# An antibody Fv against a phage tail assembly chaperone

The binder covered a surface of helices and adjoining loops on a phage tail assembly chaperone from Veillonella magna, where hydrophobic side chains lay among acidic and basic ones.

Target: MAVNVQDLISKKESIEAKKKQTYDFDTSIGTVTATMPSLSFMAEMSTMDDTSEAEQFLVLSMITEPNLKDKELQQAYECVEPIDIVRKLFLPGEIGELTKAILRTAGFGKGIEAKLHDELKN

Starting Fv: VH: EVQLLESGGGLVQPGGSLRLSCAASGFPIGLFAMSWVRQAPGKGLEWVSAISGRKGITYYADSVKGRFTISRDNSKNTLYLQMNSLRAEDTAVYYCAKKGLFGLYWGQGTLVTVSS VL: DIQMTQSPSSLSASVGDRVTITCRASQSVSWYLNWYQQKPGKAPKLLIYAADDLDSGVPSRFSGSGSGTDFTLTISSLQPEDFATYYCQQDYDWSSLTFGQGTKVEIK

This is the structural model for those sequences.
């Protein structure tokens, strides 16, 4: 379905709300909720040399529920730095898979196909 | 837009030296891991060397260690590969690559031919 | 270094055939596995990144699967423009980017 200017104007609030959506993920520790990474966050992540550290940084930063930075939680798991909680809660392979799943909420992995425009088709 | 343009390839005799350049645009070269990858005629792709982002730590394949030096000039936004003591087996197209969040950004390549 | 092993090294196929290429890593690379297509005289072209995500403009007949150590590229119905060499490549460890040795797909 082709979109037009009036459709976009009428959809402004829903388009803006979609960019702020949160997403639930089922993990070995239960369901967690995360937000879509911003462009500036992904730019920062792409400068990190260590893949494991970048993944843990993303998981710590994007999960909003449970609050992984909660002081009581951090103390209970003997975290020295806030990011330590990620390795202490999640299975090693799970951190990578969760990273991929969170990145997909920003539209990564969705191919866009080009089709020849046919002005007579409508 | 990320763009990488290699230059400096050519014909050189065994034992000679050559310096490759990779002019980068669309990003600050000093923040991202960069790599050189080569492909000999009729052969597969072979990683040659890398330099890490902010720390600038260098890595080399065993086949080039001690002969090749990767470096960069952040003020010119340019990556370099200094190739010394060249051998016939170093004949290849050399590609510059930039780390992306997913996969690599590639240049078009520059041909290095090492022969008598 | 993480070693990448492709199978087969070459294959012959007809237009319309389903083609499957495998790639095995010597240790886990999670989902950090890319597939490239290369035609003679051209630079490699990205097909699949992150194990199973199609790059923009890549036809839907290409698909990737796997995680960890075992990965597969599938072409569901081979087309004339698909005769090329295919490479897998891990980008989990940027201190040593490694490629599979390549799989040449030839017309039968």

All structures and binding effects were computed rather than measured. Numbering runs sequentially along each chain; binder residues are marked heavy or light, and unmarked residues belong to the target.

## Heavy Ala33→Leu, heavy Ser52→Gly, light Asp53→Trp

Light Asp53 formed a salt bridge with target Arg104 and rested against Gly109. Heavy Ser52 grazed Asp49, and heavy Ala33 had no stable partner. Together, the changes improved predicted binding, and this variant became the current lead.

Light Trp53 spread across Lys100, Leu103, Arg104, Phe108 and Gly109. Its ring probably buried enough nonpolar surface to repay the loss of salt bridges to Arg104, although the heavy changes may have contributed.

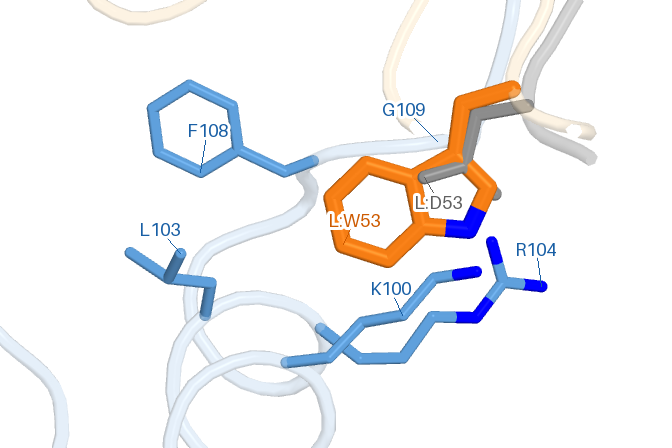
Light Asp53→Trp with target Lys100, Leu103, Arg104 and Phe108, showing the old side chain in gray, the new in orange and the target in blue. Here and below, any dashes link polar atoms that lie close in one sampled model; the text counts only contacts that most of the models share.

## Light Trp31→Arg, light Tyr32→Ser, light Trp94→Arg

Light Trp31 lay against Gly96, Thr99 and Lys100, light Tyr32 hydrogen-bonded to Glu55, and light Trp94 covered Met48 through Thr51. These changes strongly disfavored modelled binding and were dropped.

No reliable binding geometry emerged. Removing three aromatic rings at once probably cost too much packing.

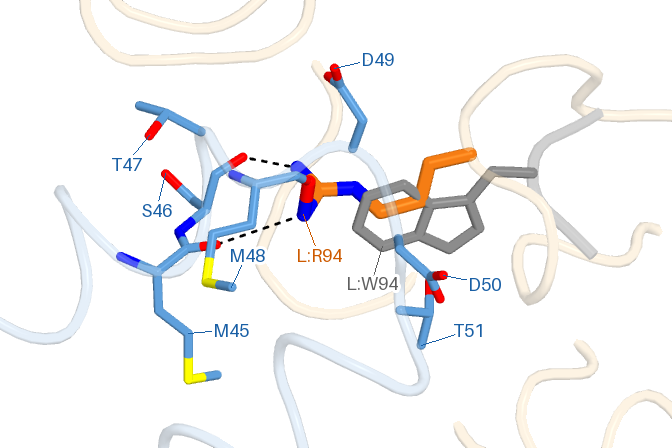
Light Trp94→Arg beside target Met45 through Thr51.

## Heavy Phe32→Tyr, heavy Gly100→Asn, heavy Leu101→Phe

Heavy Phe32 touched Ser46, heavy Gly100 made no lasting contact, and heavy Leu101 met Met42, Met45 and Phe108. With these changes, the variant ranked above the current lead in predicted binding and replaced it.

Heavy Phe101 nestled against Met42, Met45 and Ala54, and its backbone hydrogen-bonded to Ser46. Heavy Tyr32 stayed on Ser46, which heavy Asn100 only brushed. The larger phenyl group plausibly filled the methionine-rich patch better.

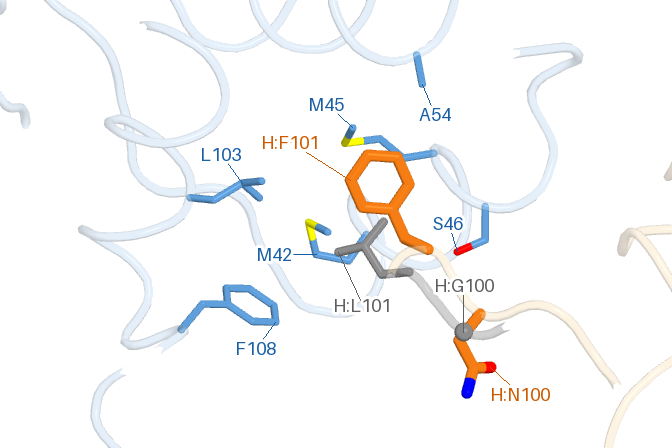
Heavy Leu101→Phe and heavy Gly100→Asn with target Met42, Met45, Ser46 and Ala54.

## Heavy Phe101→Leu, light Asp52→Asn, light Leu54→Trp

Heavy Phe101 occupied the methionine patch, light Asp52 formed a salt bridge with Lys100, and light Leu54 skimmed Gly111. Predicted binding was impaired, and the current lead stood.

Heavy Leu101 kept the methionines but lost Ala54 and the Ser46 bond. Light Asn52 offered Lys100 only a hydrogen bond, and light Trp54 remained peripheral. Reduced packing or the missing charge could explain the decline.

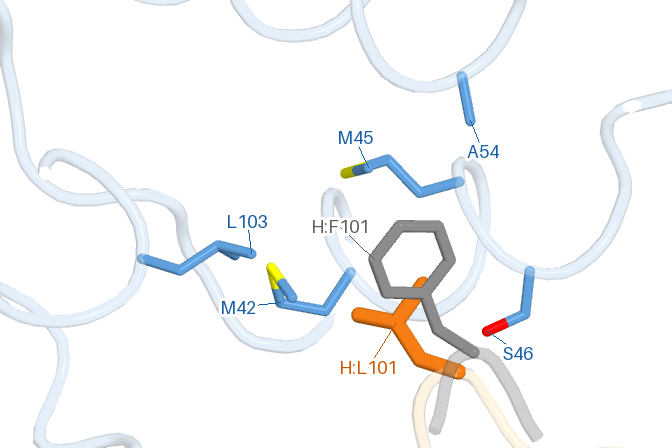
Heavy Phe101→Leu with target Met42, Met45, Ser46 and Ala54.

## Heavy Tyr32→His, light Tyr49→Asn, light Tyr92→Asn

Heavy Tyr32 rested on Ser46 and light Tyr92 on Thr51. Light Tyr49, a framework residue, contacted Phe108 and hydrogen-bonded to the Gly109 backbone. The changes weakened expected affinity and were set aside.

Light Asn49 disengaged, heavy His32 made only glancing contact, and light Asn92 retained just its backbone bond to Thr51. The smaller, polar side chains apparently covered too little surface.

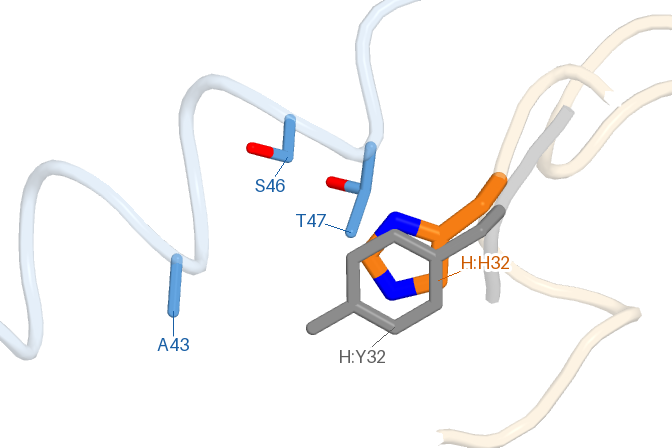
Heavy Tyr32→His with target Ala43, Ser46 and Thr47.

## Heavy Arg54→Pro, light Tyr32→Arg, light Tyr49→Asp

Heavy Arg54 grazed Thr47, light Tyr32 engaged Thr51 and Glu55, and light Tyr49 met Phe108 and Gly109. The consequence was a large fall in predicted binding, so the current lead remained.

The Fv could not be placed with confidence. An aspartate beside hydrophobic Phe108 may have been costly, as may the loss of both rings or proline's restriction of the backbone.

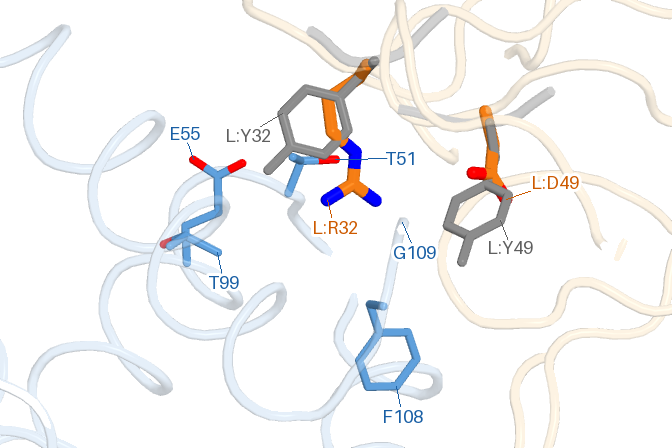
Light Tyr32→Arg and light Tyr49→Asp with target Thr51, Glu55, Phe108 and Gly109.

## Heavy Leu31→Asn, heavy Phe102→Trp, light Trp53→Tyr

Heavy Leu31 lay on Thr47, while heavy Phe102 and light Trp53 both reached Leu103 and Phe108. Replacing them strongly disfavored computed binding, and the variant was discarded.

Neither new ring reached Leu103, and heavy Asn31 scarcely met the target. Light Tyr53 added hydrogen bonds to Arg104 and the Lys100 backbone, but these seemingly could not offset the lost hydrophobic packing.

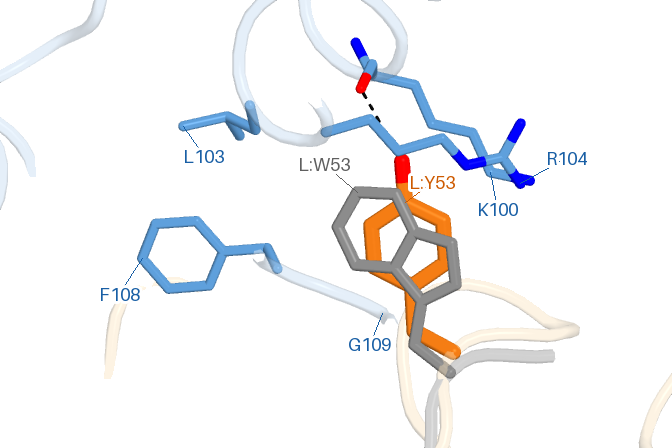
Light Trp53→Tyr with target Lys100, Leu103, Arg104 and Phe108.

## Light Asp91→Gly, light Tyr92→Ile

Light Asp91 brushed Thr51, which light Tyr92 held through packing and a backbone hydrogen bond. With both changes, the variant was predicted to bind better and became the current lead.

The Thr51 contacts persisted, so they did not explain the gain. Elsewhere, heavy Leu33 and the heavy Gly53 backbone engaged Asp49, heavy Lys55 released it, and heavy Lys99 hydrogen-bonded to the Met48 backbone. The Fv may have settled more favorably against this loop.

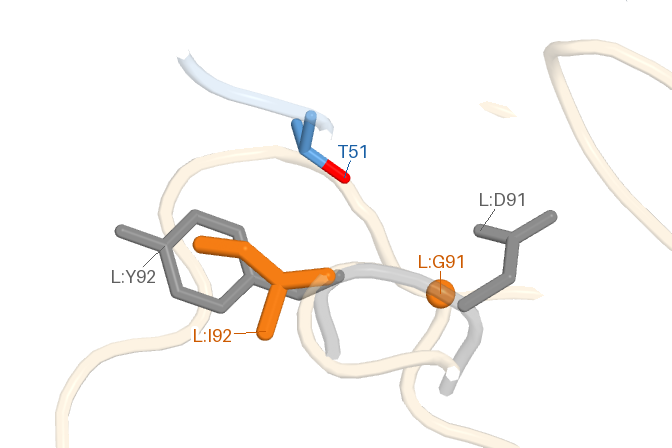
Light Tyr92→Ile and light Asp91→Gly with target Thr51.

## Heavy Met34→Thr, light Trp31→Phe

Heavy Met34 had no consistent target contact. Light Trp31 lay across Thr99 and Lys100 and hydrogen-bonded to the Gly96 backbone. Modelled binding was impaired, and neither change was kept.

Light Phe31 touched Gly96 and Lys100 but lost Thr99 and, lacking the indole NH, the hydrogen bond. That loss was a likely cause, though an indirect effect of heavy Thr34 remained possible.

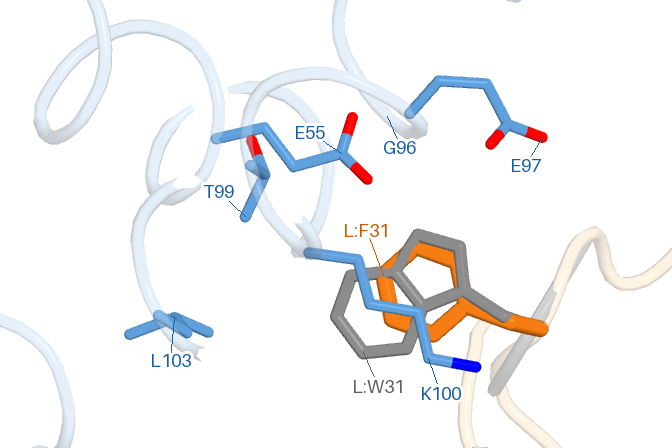
Light Trp31→Phe with target Gly96, Thr99 and Lys100.

## Heavy Lys99→Glu, light Tyr32→Phe, light Ile92→Leu

Heavy Lys99 bonded to the Met48 backbone, light Tyr32 to Glu55, and the light Ile92 backbone to Thr51. Expected affinity weakened sharply, leaving the current lead in place.

No dependable arrangement of the complex was found. Glutamate cannot replace lysine as a hydrogen-bond donor and may have been repelled by the acidic surface nearby, while phenylalanine had no hydroxyl to offer Glu55.

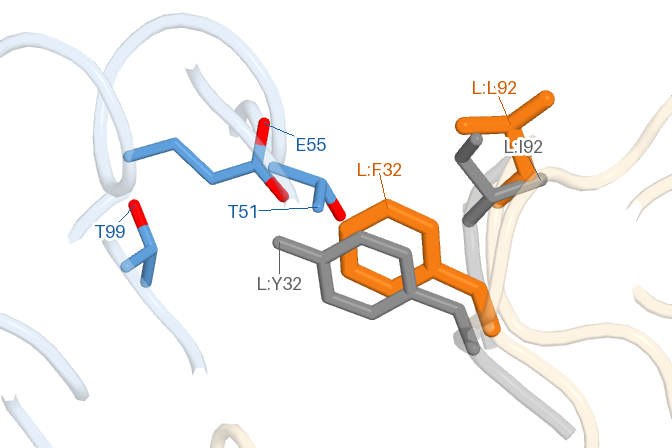
Light Tyr32→Phe and light Ile92→Leu with target Thr51, Glu55 and Thr99.

## Heavy Phe101→Leu, light Trp53→Asp

Heavy Phe101 now contacted Met45, Ala54 and Leu103, and light Trp53 covered the patch around Leu103 and Phe108. Restoring the starting residues made predicted binding much worse, and the variant was rejected.

Heavy Leu101 kept only Met45. Light Asp53 regained its Arg104 salt bridge but otherwise touched only Gly109, suggesting that broad aromatic packing was worth more than this charge pair.

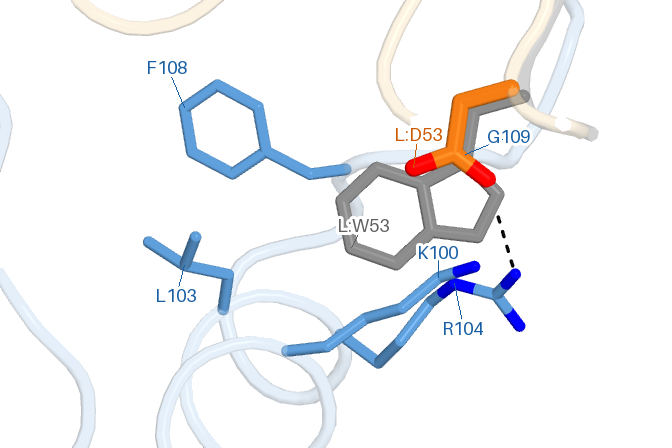
Light Trp53→Asp with target Leu103, Arg104, Phe108 and Gly109.

## Heavy Leu31→Ile, light Trp31→Phe, light Ile92→Tyr

Heavy Leu31 touched Thr47, light Trp31 bonded to Gly96, and light Ile92 sat against Thr51. These interface changes disfavored predicted binding and were not carried forward.

Heavy Ile31 and light Tyr92 kept those partners, but light Phe31 again lacked the Gly96 bond. The recently gained heavy-chain contacts with Met48 and Asp49 also vanished. Either loss could have mattered.

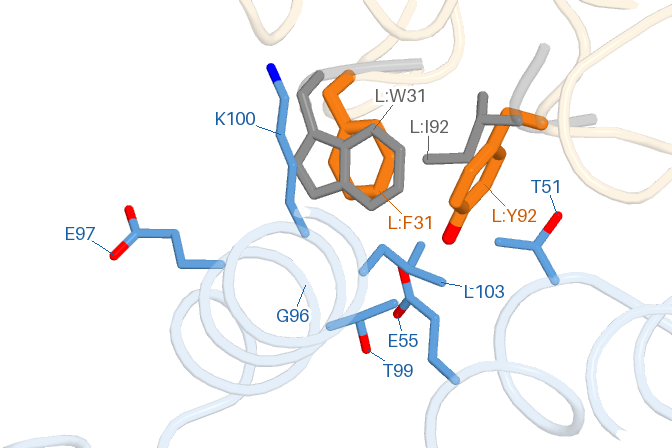
Light Trp31→Phe and light Ile92→Tyr with target Thr51, Gly96, Thr99 and Lys100.

## Heavy Tyr32→Leu, heavy Gly52→Val, heavy Gly53→Glu

Heavy Tyr32 covered Ser46 and Thr47. Heavy Gly52 skimmed Asp49, to which the heavy Gly53 backbone hydrogen-bonded. The variant ranked far below the current lead in computed binding and was dropped.

Heavy Val52 reached Asp49, but heavy Glu53 lost the backbone bond and heavy Leu32 hardly met Ser46. Heavy Phe101 shifted onto Met42 and Phe108. Added bulk and negative charge near Asp49 may have unseated the heavy loops.

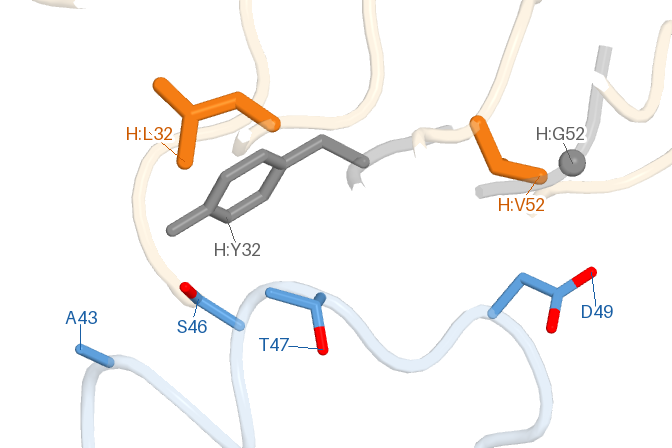
Heavy Tyr32→Leu and heavy Gly52→Val with target Ser46, Thr47 and Asp49.

## Heavy Leu31→Asn, heavy Phe102→Ile, light Asp52→Ser

Heavy Leu31 rested on Thr47, heavy Phe102 spanned Leu103 and Phe108, and light Asp52 paired with Lys100. Predicted binding was severely impaired, so the current lead was retained.

Heavy Ile102 reached only Phe108, while heavy Asn31 and light Ser52 made marginal contact. The losses of packing and of the salt bridge probably added together.

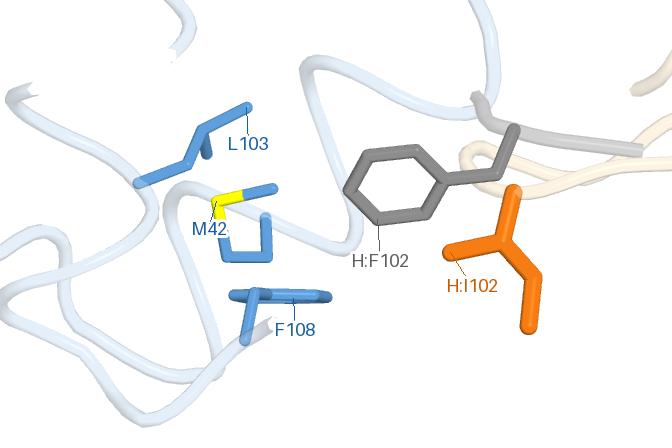
Heavy Phe102→Ile with target Met42, Leu103 and Phe108.

## Heavy Phe101→Tyr, heavy Phe102→Tyr

Between them, these phenylalanines covered Met45, Ala54, Leu103 and Phe108. Adding a hydroxyl to each greatly weakened expected affinity, and the changes were discarded.

Heavy Tyr101 kept its packing but lost the backbone bond to Ser46, and heavy Tyr102 lost Leu103. Burying hydroxyls without hydrogen-bond partners was probably costly, though either position could have been responsible.

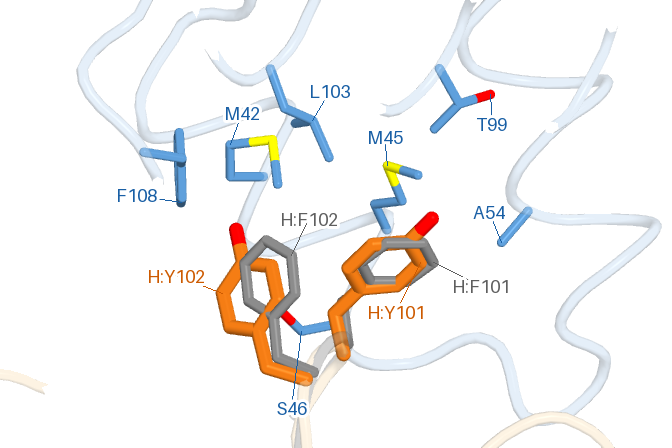
Heavy Phe101→Tyr and heavy Phe102→Tyr with target Met45, Ala54, Leu103 and Phe108.

## The final design and the target's preferences

The best design combined heavy Phe32→Tyr, Ala33→Leu, Ser52→Gly, Gly100→Asn and Leu101→Phe with light Asp53→Trp, Asp91→Gly and Tyr92→Ile. It was predicted to bind far better than the starting Fv, with a confidently modelled interface.

Final Fv: VH: EVQLLESGGGLVQPGGSLRLSCAASGFPIGLYLMSWVRQAPGKGLEWVSAIGGRKGITYYADSVKGRFTISRDNSKNTLYLQMNSLRAEDTAVYYCAKKNFFGLYWGQGTLVTVSS VL: DIQMTQSPSSLSASVGDRVTITCRASQSVSWYLNWYQQKPGKAPKLLIYAADWLDSGVPSRFSGSGSGTDFTLTISSLQPEDFATYYCQQGIDWSSLTFGQGTKVEIK

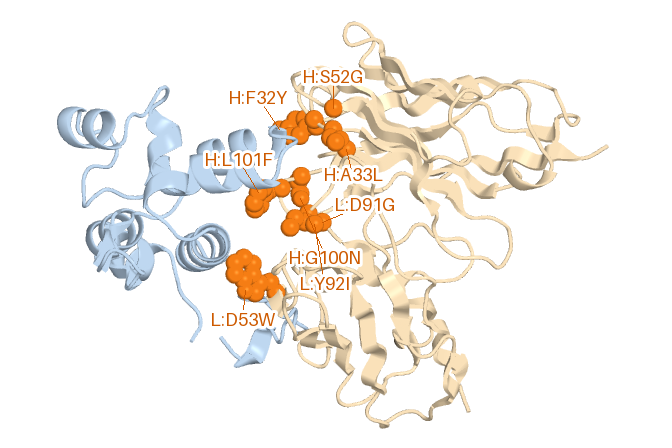
The final complex, with the target in pale blue, the binder in pale orange and side chains that differ from the start as orange spheres.

Because changes came in groups, preferences at single positions remained inferences. The predictions favored an aromatic core of heavy Phe101, heavy Phe102, light Trp53 and light Tyr49 over target Met45, Ala54, Leu103 and Phe108.

Around that core, they favored rings that also donate hydrogen bonds, light Trp31 to Gly96 and light Tyr32 to Glu55, along with acidic light Asp52 opposite Lys100. From Ser46 to Thr51, they favored packing by heavy Leu31, heavy Tyr32, heavy Leu33 and light Ile92, glycines at heavy positions 52 and 53, and heavy Lys99 as a donor to the Met48 backbone.

The predictions disfavored variants that shrank the core rings, put hydroxyls on the heavy-chain pair, traded hydrophobic coverage for polar contacts, removed the surrounding hydrogen-bond donors, or crowded target Asp49 with bulk and negative charge.